Side-chain replacements in a nanobody directed at a PqqD family protein

The nanobody covers a surface of its target, a PqqD family protein from the Terrabacteria group, where an exposed strand and its flanking loops lie beside a largely hydrophobic helical patch. All structures and effects described here are computational predictions of the interface, not measurements.

Target sequence: MKLKSSFVTHNTDAEHVMISVDSQAFSGLVRSNSTAAYIVEMLKAGATESQLVGACLERYEVDELEAQAGVAYVLEMLRAIDALDE

Starting nanobody sequence: EVQLVESGGGLVQPGRSLTLSCAASGFTVSNSNMGWYRQAPGKQRELVALIMPMFELLADSVKGRFTISRDNAKNSIYLQMNSLRPEDTALYYCAKVVNIDSRRSSDEYFYWGQGTQVTVSS

Modelled complex:
């Protein structure tokens, strides 16, 4: 699965935002926390859900259930705004 | 049971600000997808802003002017409306959103408040 190229991200220390440049997709501004932004950035190159979970386990002090839940939640939101190529 | 009580609407001049409040009961706002929707006379109800555990969404028509926030201690969400315009005139609804899947109608999975009227006119 991969983030659609029509979605553009802007990340700073203070803020993580994403917008669609395609007028036929979600229209608006998405702000996220740093964990969600990390997952979204990995999706730009493409990743499996298992790879996303593994990356979160290495980066954060969380157990596998927490990592799985966080990744699933981010993927659900991205699907809801049609931001994923699967 | 789930209840949502909006407040803060009123009549204001263009360029002024208002803050809408939504007090929730029957569930915890910190773990919920919540939002503000508005409906002007003769128009469909439209999304204004969503706040979720890891995300916030703002509609293009209000980005840069409106901000959504949450106060977990008061179990409430807020909509800060700055630089108000006549086209912002509407009945504003607080909502608890059960499912945000864009492949299905989001209207099927809402709990709504009664709404608070915002009128922007000179």
């Amino acid at each position: 699965m991969k983030l659609k190229s029509s979605f553009v991200t802007h990340n700073t220390d203070a803020e993580h935002v994403m917008i669609s440049v395609d007028s036929q997709a979600f229209s608006g501004l998405v702000r996220s926390n740093s964990t969600a932004a990390y997952i979204v950035e990995m999706l730009k190159a493409g990743a499996t859900e298992s790879q996303l979970v593994g990356a979160c386990l290495e980066r954060y002090e969380v157990d596998e259930l927490e990592a799985q839940a966080g990744v699933a939640y981010v993927l659900e939101m991205l699907r809801a705004i049609d931001a994923l190529d699967e | 049971e789930v209840q949502l009580v909006e407040s803060g609407g009123g009549l204001v001049q263009p360029g002024r600000s208002l803050t809408l409040s939504c007090a929730a009961s029957g569930f915890t706002v910190s773990n919920s997808n919540m939002g503000w929707y508005r409906q002007a006379p003769g128009k469909q109800r439209e999304l204004v802003a969503l706040i979720m555990p890891m995300f916030e969404l703002l509609a293009d028509s209000v980005k840069g002017r409106f901000t959504i926030s949450r106060d977990n201690a008061k179990n409430s969400i807020y909509l800060q409306m700055n630089s108000l315009r006549p086209e912002d005139t509407a009945l504003y609804y607080c909502a608890k959103v059960v499912n945000i899947d864009s492949r299905r109608s989001s209207d099927e999975y809402f709990y709504w408040g009664q709404g608070t009227q915002v009128t922007v006119s000179s």

Numbering is sequential along each chain and follows no antibody scheme. At the start, the binder's CDR2 runs alongside the target strand, with M54, E56 and L58 making backbone hydrogen bonds to target N33, R31 and L29, respectively. Binder M54 and F55 rest against the helices, while CDR3 reaches target M77 and A80. Each mutant is made from, and compared with, the current lead, the best design up to that point.

(1) The predicted effect of N33->T on affinity is detrimental. Binder N33, in CDR1, hydrogen-bonds to target Y73, whereas the threonine mutant cannot be placed reliably on the target. The shorter, branched side chain may be unable to reach the tyrosine. N33 stays.

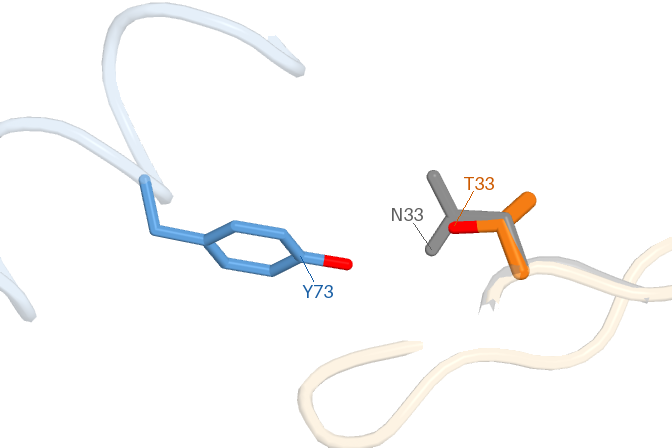
Binder N33->T overlaid on the earlier pose near target Y73, with the old side chain gray, the new one orange and the target blue. The close-ups each come from a single predicted structure, whose polar contacts are dashed; a bond that most other predictions lack is treated as absent in the text.

(2) With L58->Y, the binder is predicted to bind the target far more readily. This CDR2 position keeps its backbone hydrogen bond and packing with target L29, and the tyrosine also lies against target R31. A broad ring plausibly covers the strand better than leucine does, although binder S102 loses a hydrogen bond to the backbone of target A80. The mutant becomes the current lead.

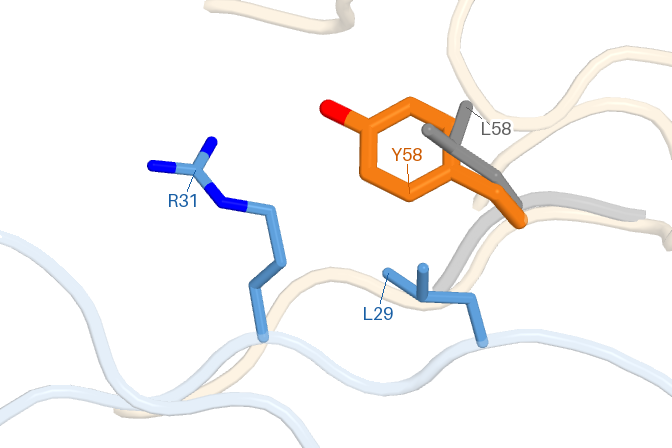
Binder L58->Y with target L29 and R31.

(3) The F55->W mutant's engagement with the target likely fades sharply. Binder F55, in CDR2, sits among target S32, A36, Y73, V74 and M77. Tryptophan gains V30 but loses Y73, suggesting that the larger ring must sit differently in this pocket. A hydrogen bond gained between binder D60 and the backbone of target G28 does not compensate.

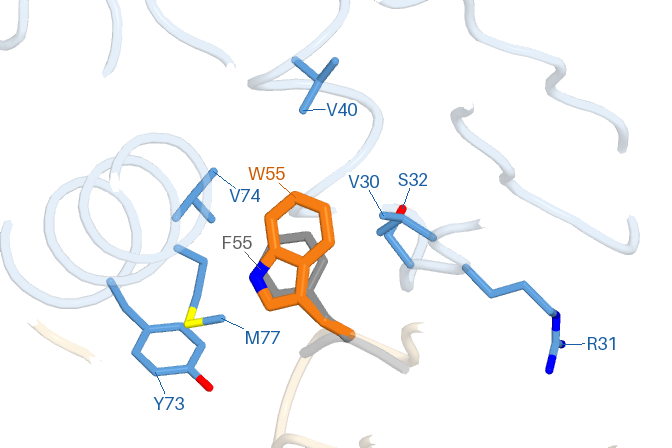
Binder F55->W among target residues including V30, S32, Y73, V74 and M77.

(4) The R103->E mutant is computed to bind more weakly than the current lead. Binder R103, in CDR3, only grazes target R79, and glutamate makes no lasting contact. The contacts do not explain the loss, and the replacement is dropped.

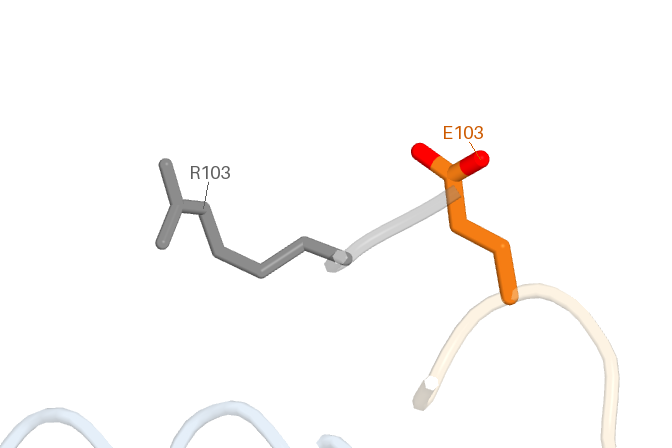
Binder R103->E, with the old binder overlaid on the new pose and no target residue close enough to be drawn.

(5) P53->R stabilizes the modelled complex. Arginine preserves the packing of this CDR2 position against target Y73 and adds a hydrogen bond to it from the binder backbone. Nearby, binder F55 gains contact with target V30. Removing proline frees a backbone amide and relaxes the loop's geometry, which may account for part of the gain. R53 joins Y58 in the current lead.

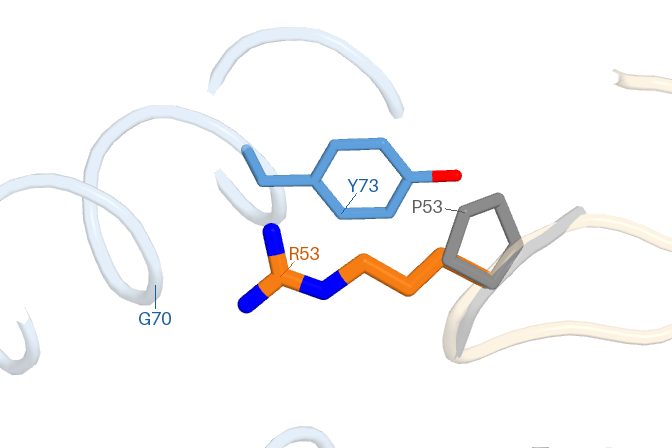
Binder P53->R with target G70 and Y73.

(6) The expected effect of M54->Q on affinity is strongly detrimental. Besides its backbone bond to target N33, binder M54 nestles against that residue and T35, A36, Y73 and V74. The glutamine mutant has no dependable binding geometry. Its side chain is similar in length, so the likely problem is a polar amide in a mostly nonpolar site.

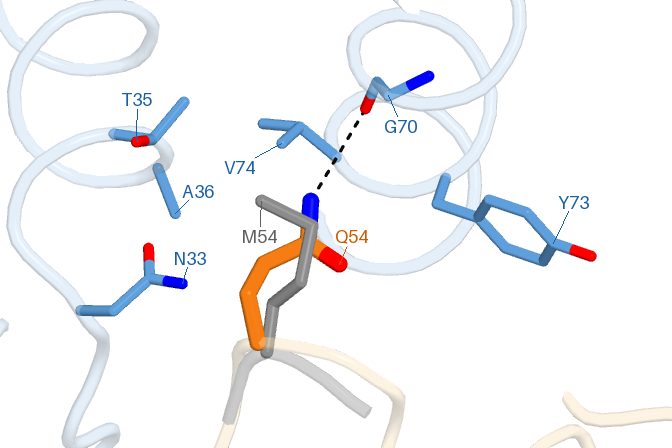
Binder M54->Q with target N33, T35, A36, G70, Y73 and V74.

(7) Carrying F55->S, the binder is predicted to bind much less readily. In the current lead, the phenyl ring bridges target V30 and S32 on the strand and A36, Y73, V74 and M77 on the helices. With serine, the arrangement of the complex becomes uncertain, probably because a small polar group leaves this pocket unfilled.

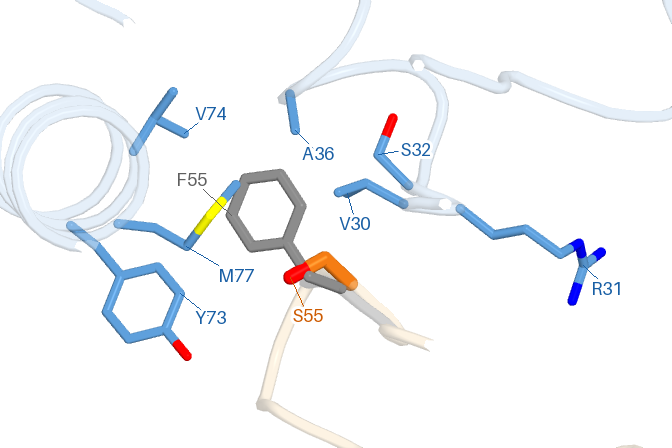
Binder F55->S overlaid on the earlier pose, among target residues including V30, S32, A36, Y73 and M77.

(8) Engagement of the L57->R mutant likely falls steeply. Binder L57, in CDR2, makes hydrophobic contact with target F26 and V30, and no trustworthy placement emerges for the mutant. Burying a long, charged side chain against these nonpolar residues is presumably costly.

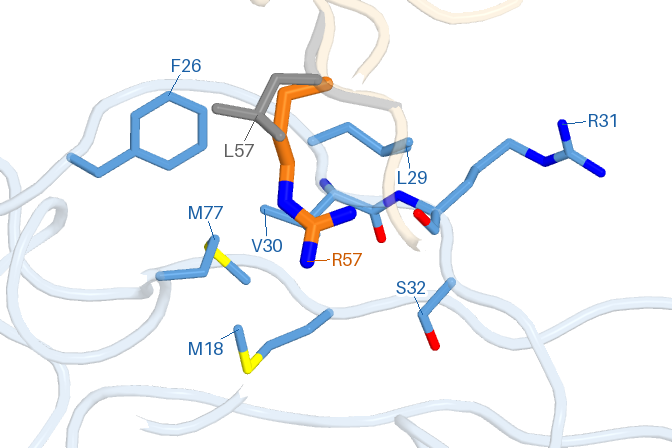
Binder L57->R overlaid on the earlier pose, near target residues including M18, F26, V30 and M77.

(9) The N33->L mutant is computed to bind far more weakly than the current lead. Binder N33 now only brushes target Y73, yet leucine leaves the binding mode unresolved. So faint a contact does not explain the size of the loss. Together with the threonine result, it suggests that asparagine may help to shape the binding loops.

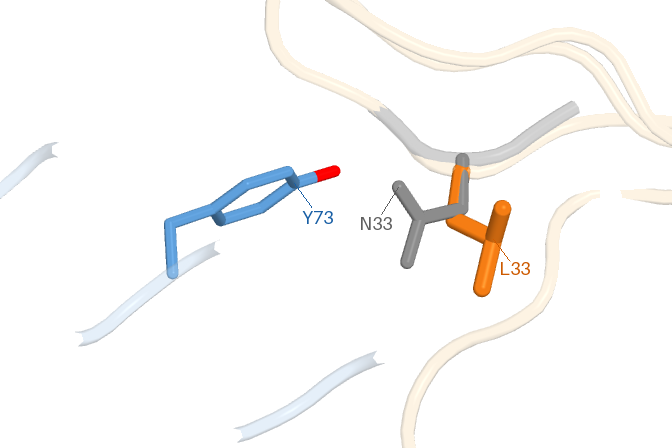
Binder N33->L overlaid on the earlier pose beside target Y73.

(10) F55->Y greatly destabilizes the modelled complex. Tyrosine adds only a hydroxyl to the ring lodged between the target's strand and helices, but the mutant finds no well-defined position. The pocket may offer that hydroxyl neither room nor a hydrogen-bond partner.

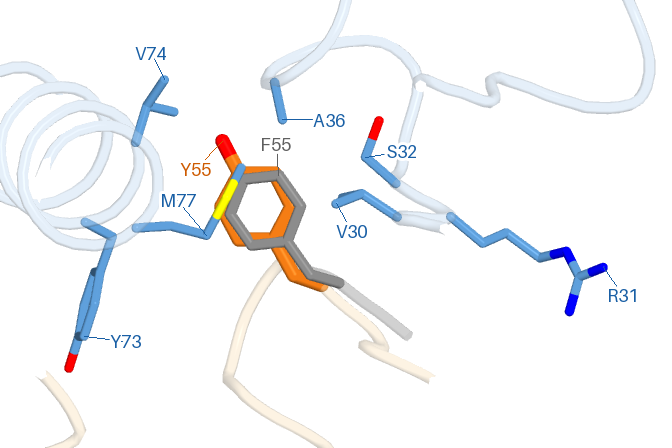
Binder F55->Y with target V30, R31, S32, A36, Y73, V74 and M77.

(11) The predicted effect of F55->Q on affinity is severely detrimental. The ring that contacts target V30, V74, M77 and their neighbours gives way to a flexible amide, and the docking becomes unreliable. With tryptophan, serine and tyrosine also disfavored, the pocket appears to select for both shape and nonpolar character. F55 stays.

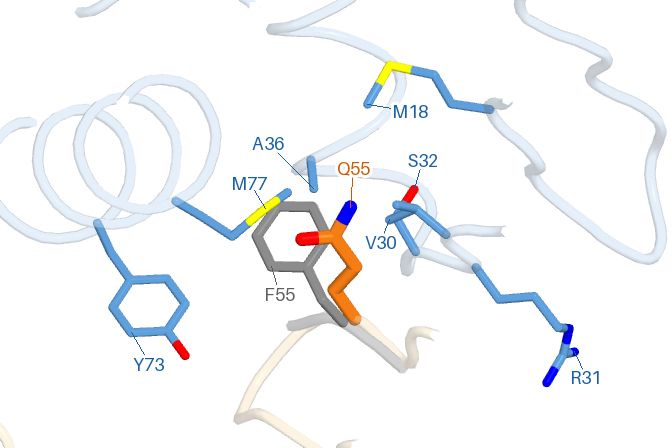
Binder F55->Q overlaid on the earlier pose, near target residues including V30, S32, A36, Y73 and M77.

(12) With R103->F, the binder is expected to bind more readily. Arginine has no persistent contact in the current lead, whereas phenylalanine settles against target A80 and I81, plausibly extending the hydrophobic interface along the helix. Elsewhere, binder I100 gains contact with target E76, and binder Y58 loses its packing against target R31. F103 is carried forward with R53 and Y58.

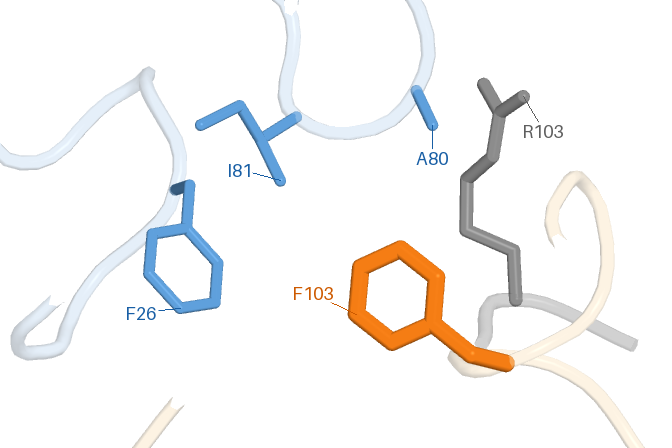
Binder R103->F with target F26, A80 and I81, the old binder overlaid on the new pose.

(13) The M52->I mutant's engagement likely fades. Binder M52, in CDR2, presses against target M77, while isoleucine only skims M77 and Y73. Both side chains are hydrophobic, so methionine's longer, unbranched reach is the probable advantage. M52 is retained.

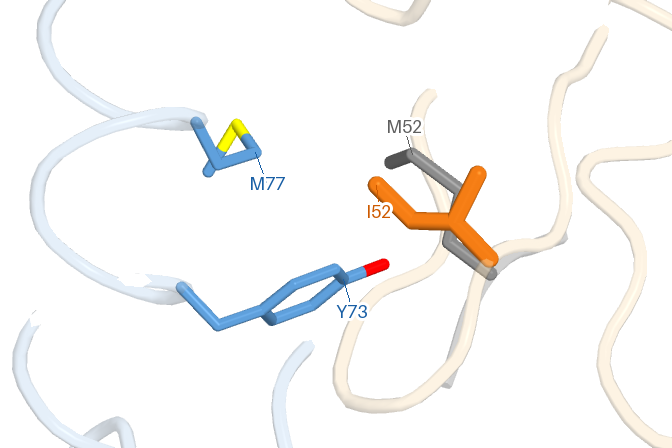
Binder M52->I with target Y73 and M77.

(14) The Y58->H mutant is predicted to bind more weakly than the current lead. Histidine keeps the backbone hydrogen bond to target L29 but no longer packs against that residue, and binder E56 loses its packing with target R31. The smaller, more polar ring seems to cover the strand less well.

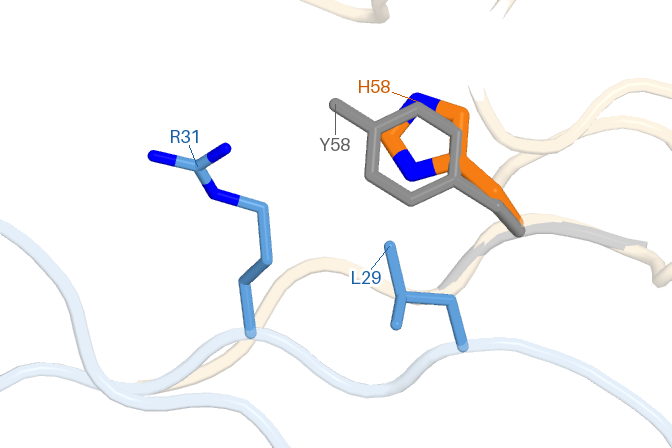
Binder Y58->H with target L29 and R31.

(15) R53->I destabilizes the computed complex. Isoleucine retains both the backbone hydrogen bond and the packing with target Y73. Binder Y58 and F103 gain contacts with target R31 and F26, respectively, while binder E56 loses its packing with R31. These shifts give no clear explanation, but they suggest that arginine offers more than a free backbone amide. R53 stays.

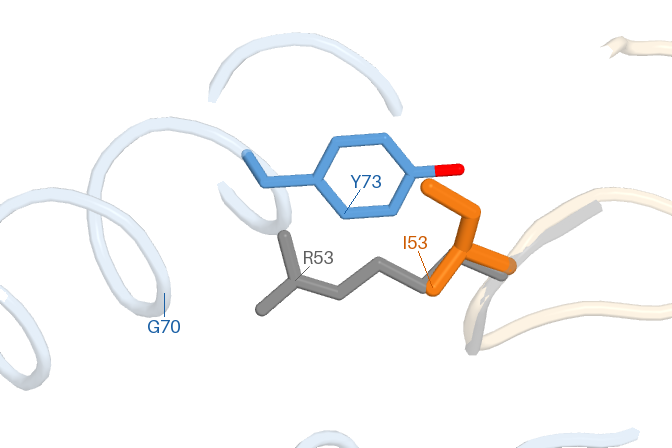
Binder R53->I with target G70 and Y73.

(16) No appreciable effect on affinity is expected from F103->L. Phenylalanine lies against target A80 and I81, whereas leucine makes only marginal contact with I81. Close aromatic packing therefore seems dispensable here, and hydrophobic character may suffice. The current lead keeps F103.

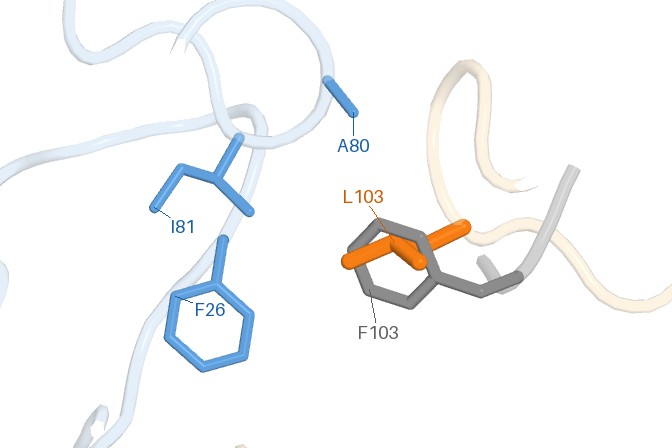
Binder F103->L with target F26, A80 and I81.

The best design overall is mutant 12, which combines P53->R, L58->Y and R103->F. It is predicted to bind far better than the starting nanobody, and its interface is modelled with confidence.

Final nanobody sequence: EVQLVESGGGLVQPGRSLTLSCAASGFTVSNSNMGWYRQAPGKQRELVALIMRMFELYADSVKGRFTISRDNAKNSIYLQMNSLRPEDTALYYCAKVVNIDSFRSSDEYFYWGQGTQVTVSS

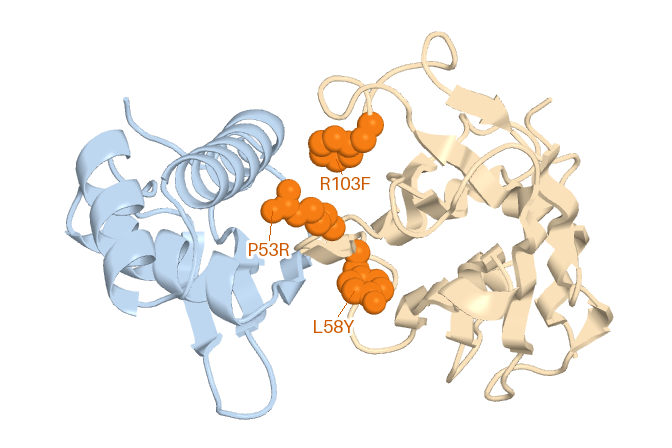
The whole final complex, with the target pale blue, the binder pale orange and the side chains that differ from the start as orange spheres.

The predictions favor a binder whose CDR2 carries the interface, pairing its backbone at positions 54, 56 and 58 with target N33, R31 and L29. The nonpolar core needs methionine at binder position 54, phenylalanine at 55 between strand and helices, and leucine at 57 against target F26 and V30. Around this core, the preferred binder residues are M52 reaching target M77, R53 against target Y73, and Y58 over target L29. Binder E56, never varied, forms a salt bridge with target R31. In CDR3, position 103 suits a hydrophobic residue near target I81, with phenylalanine and leucine about equal.

The predictions weigh most heavily against polar or charged replacements in the core, any enlargement of the ring at 55, and leucine in place of binder N33. They also disfavor threonine at binder position 33, isoleucine at 52 or 53, proline at 53, leucine or histidine at 58, and a charged side chain at 103.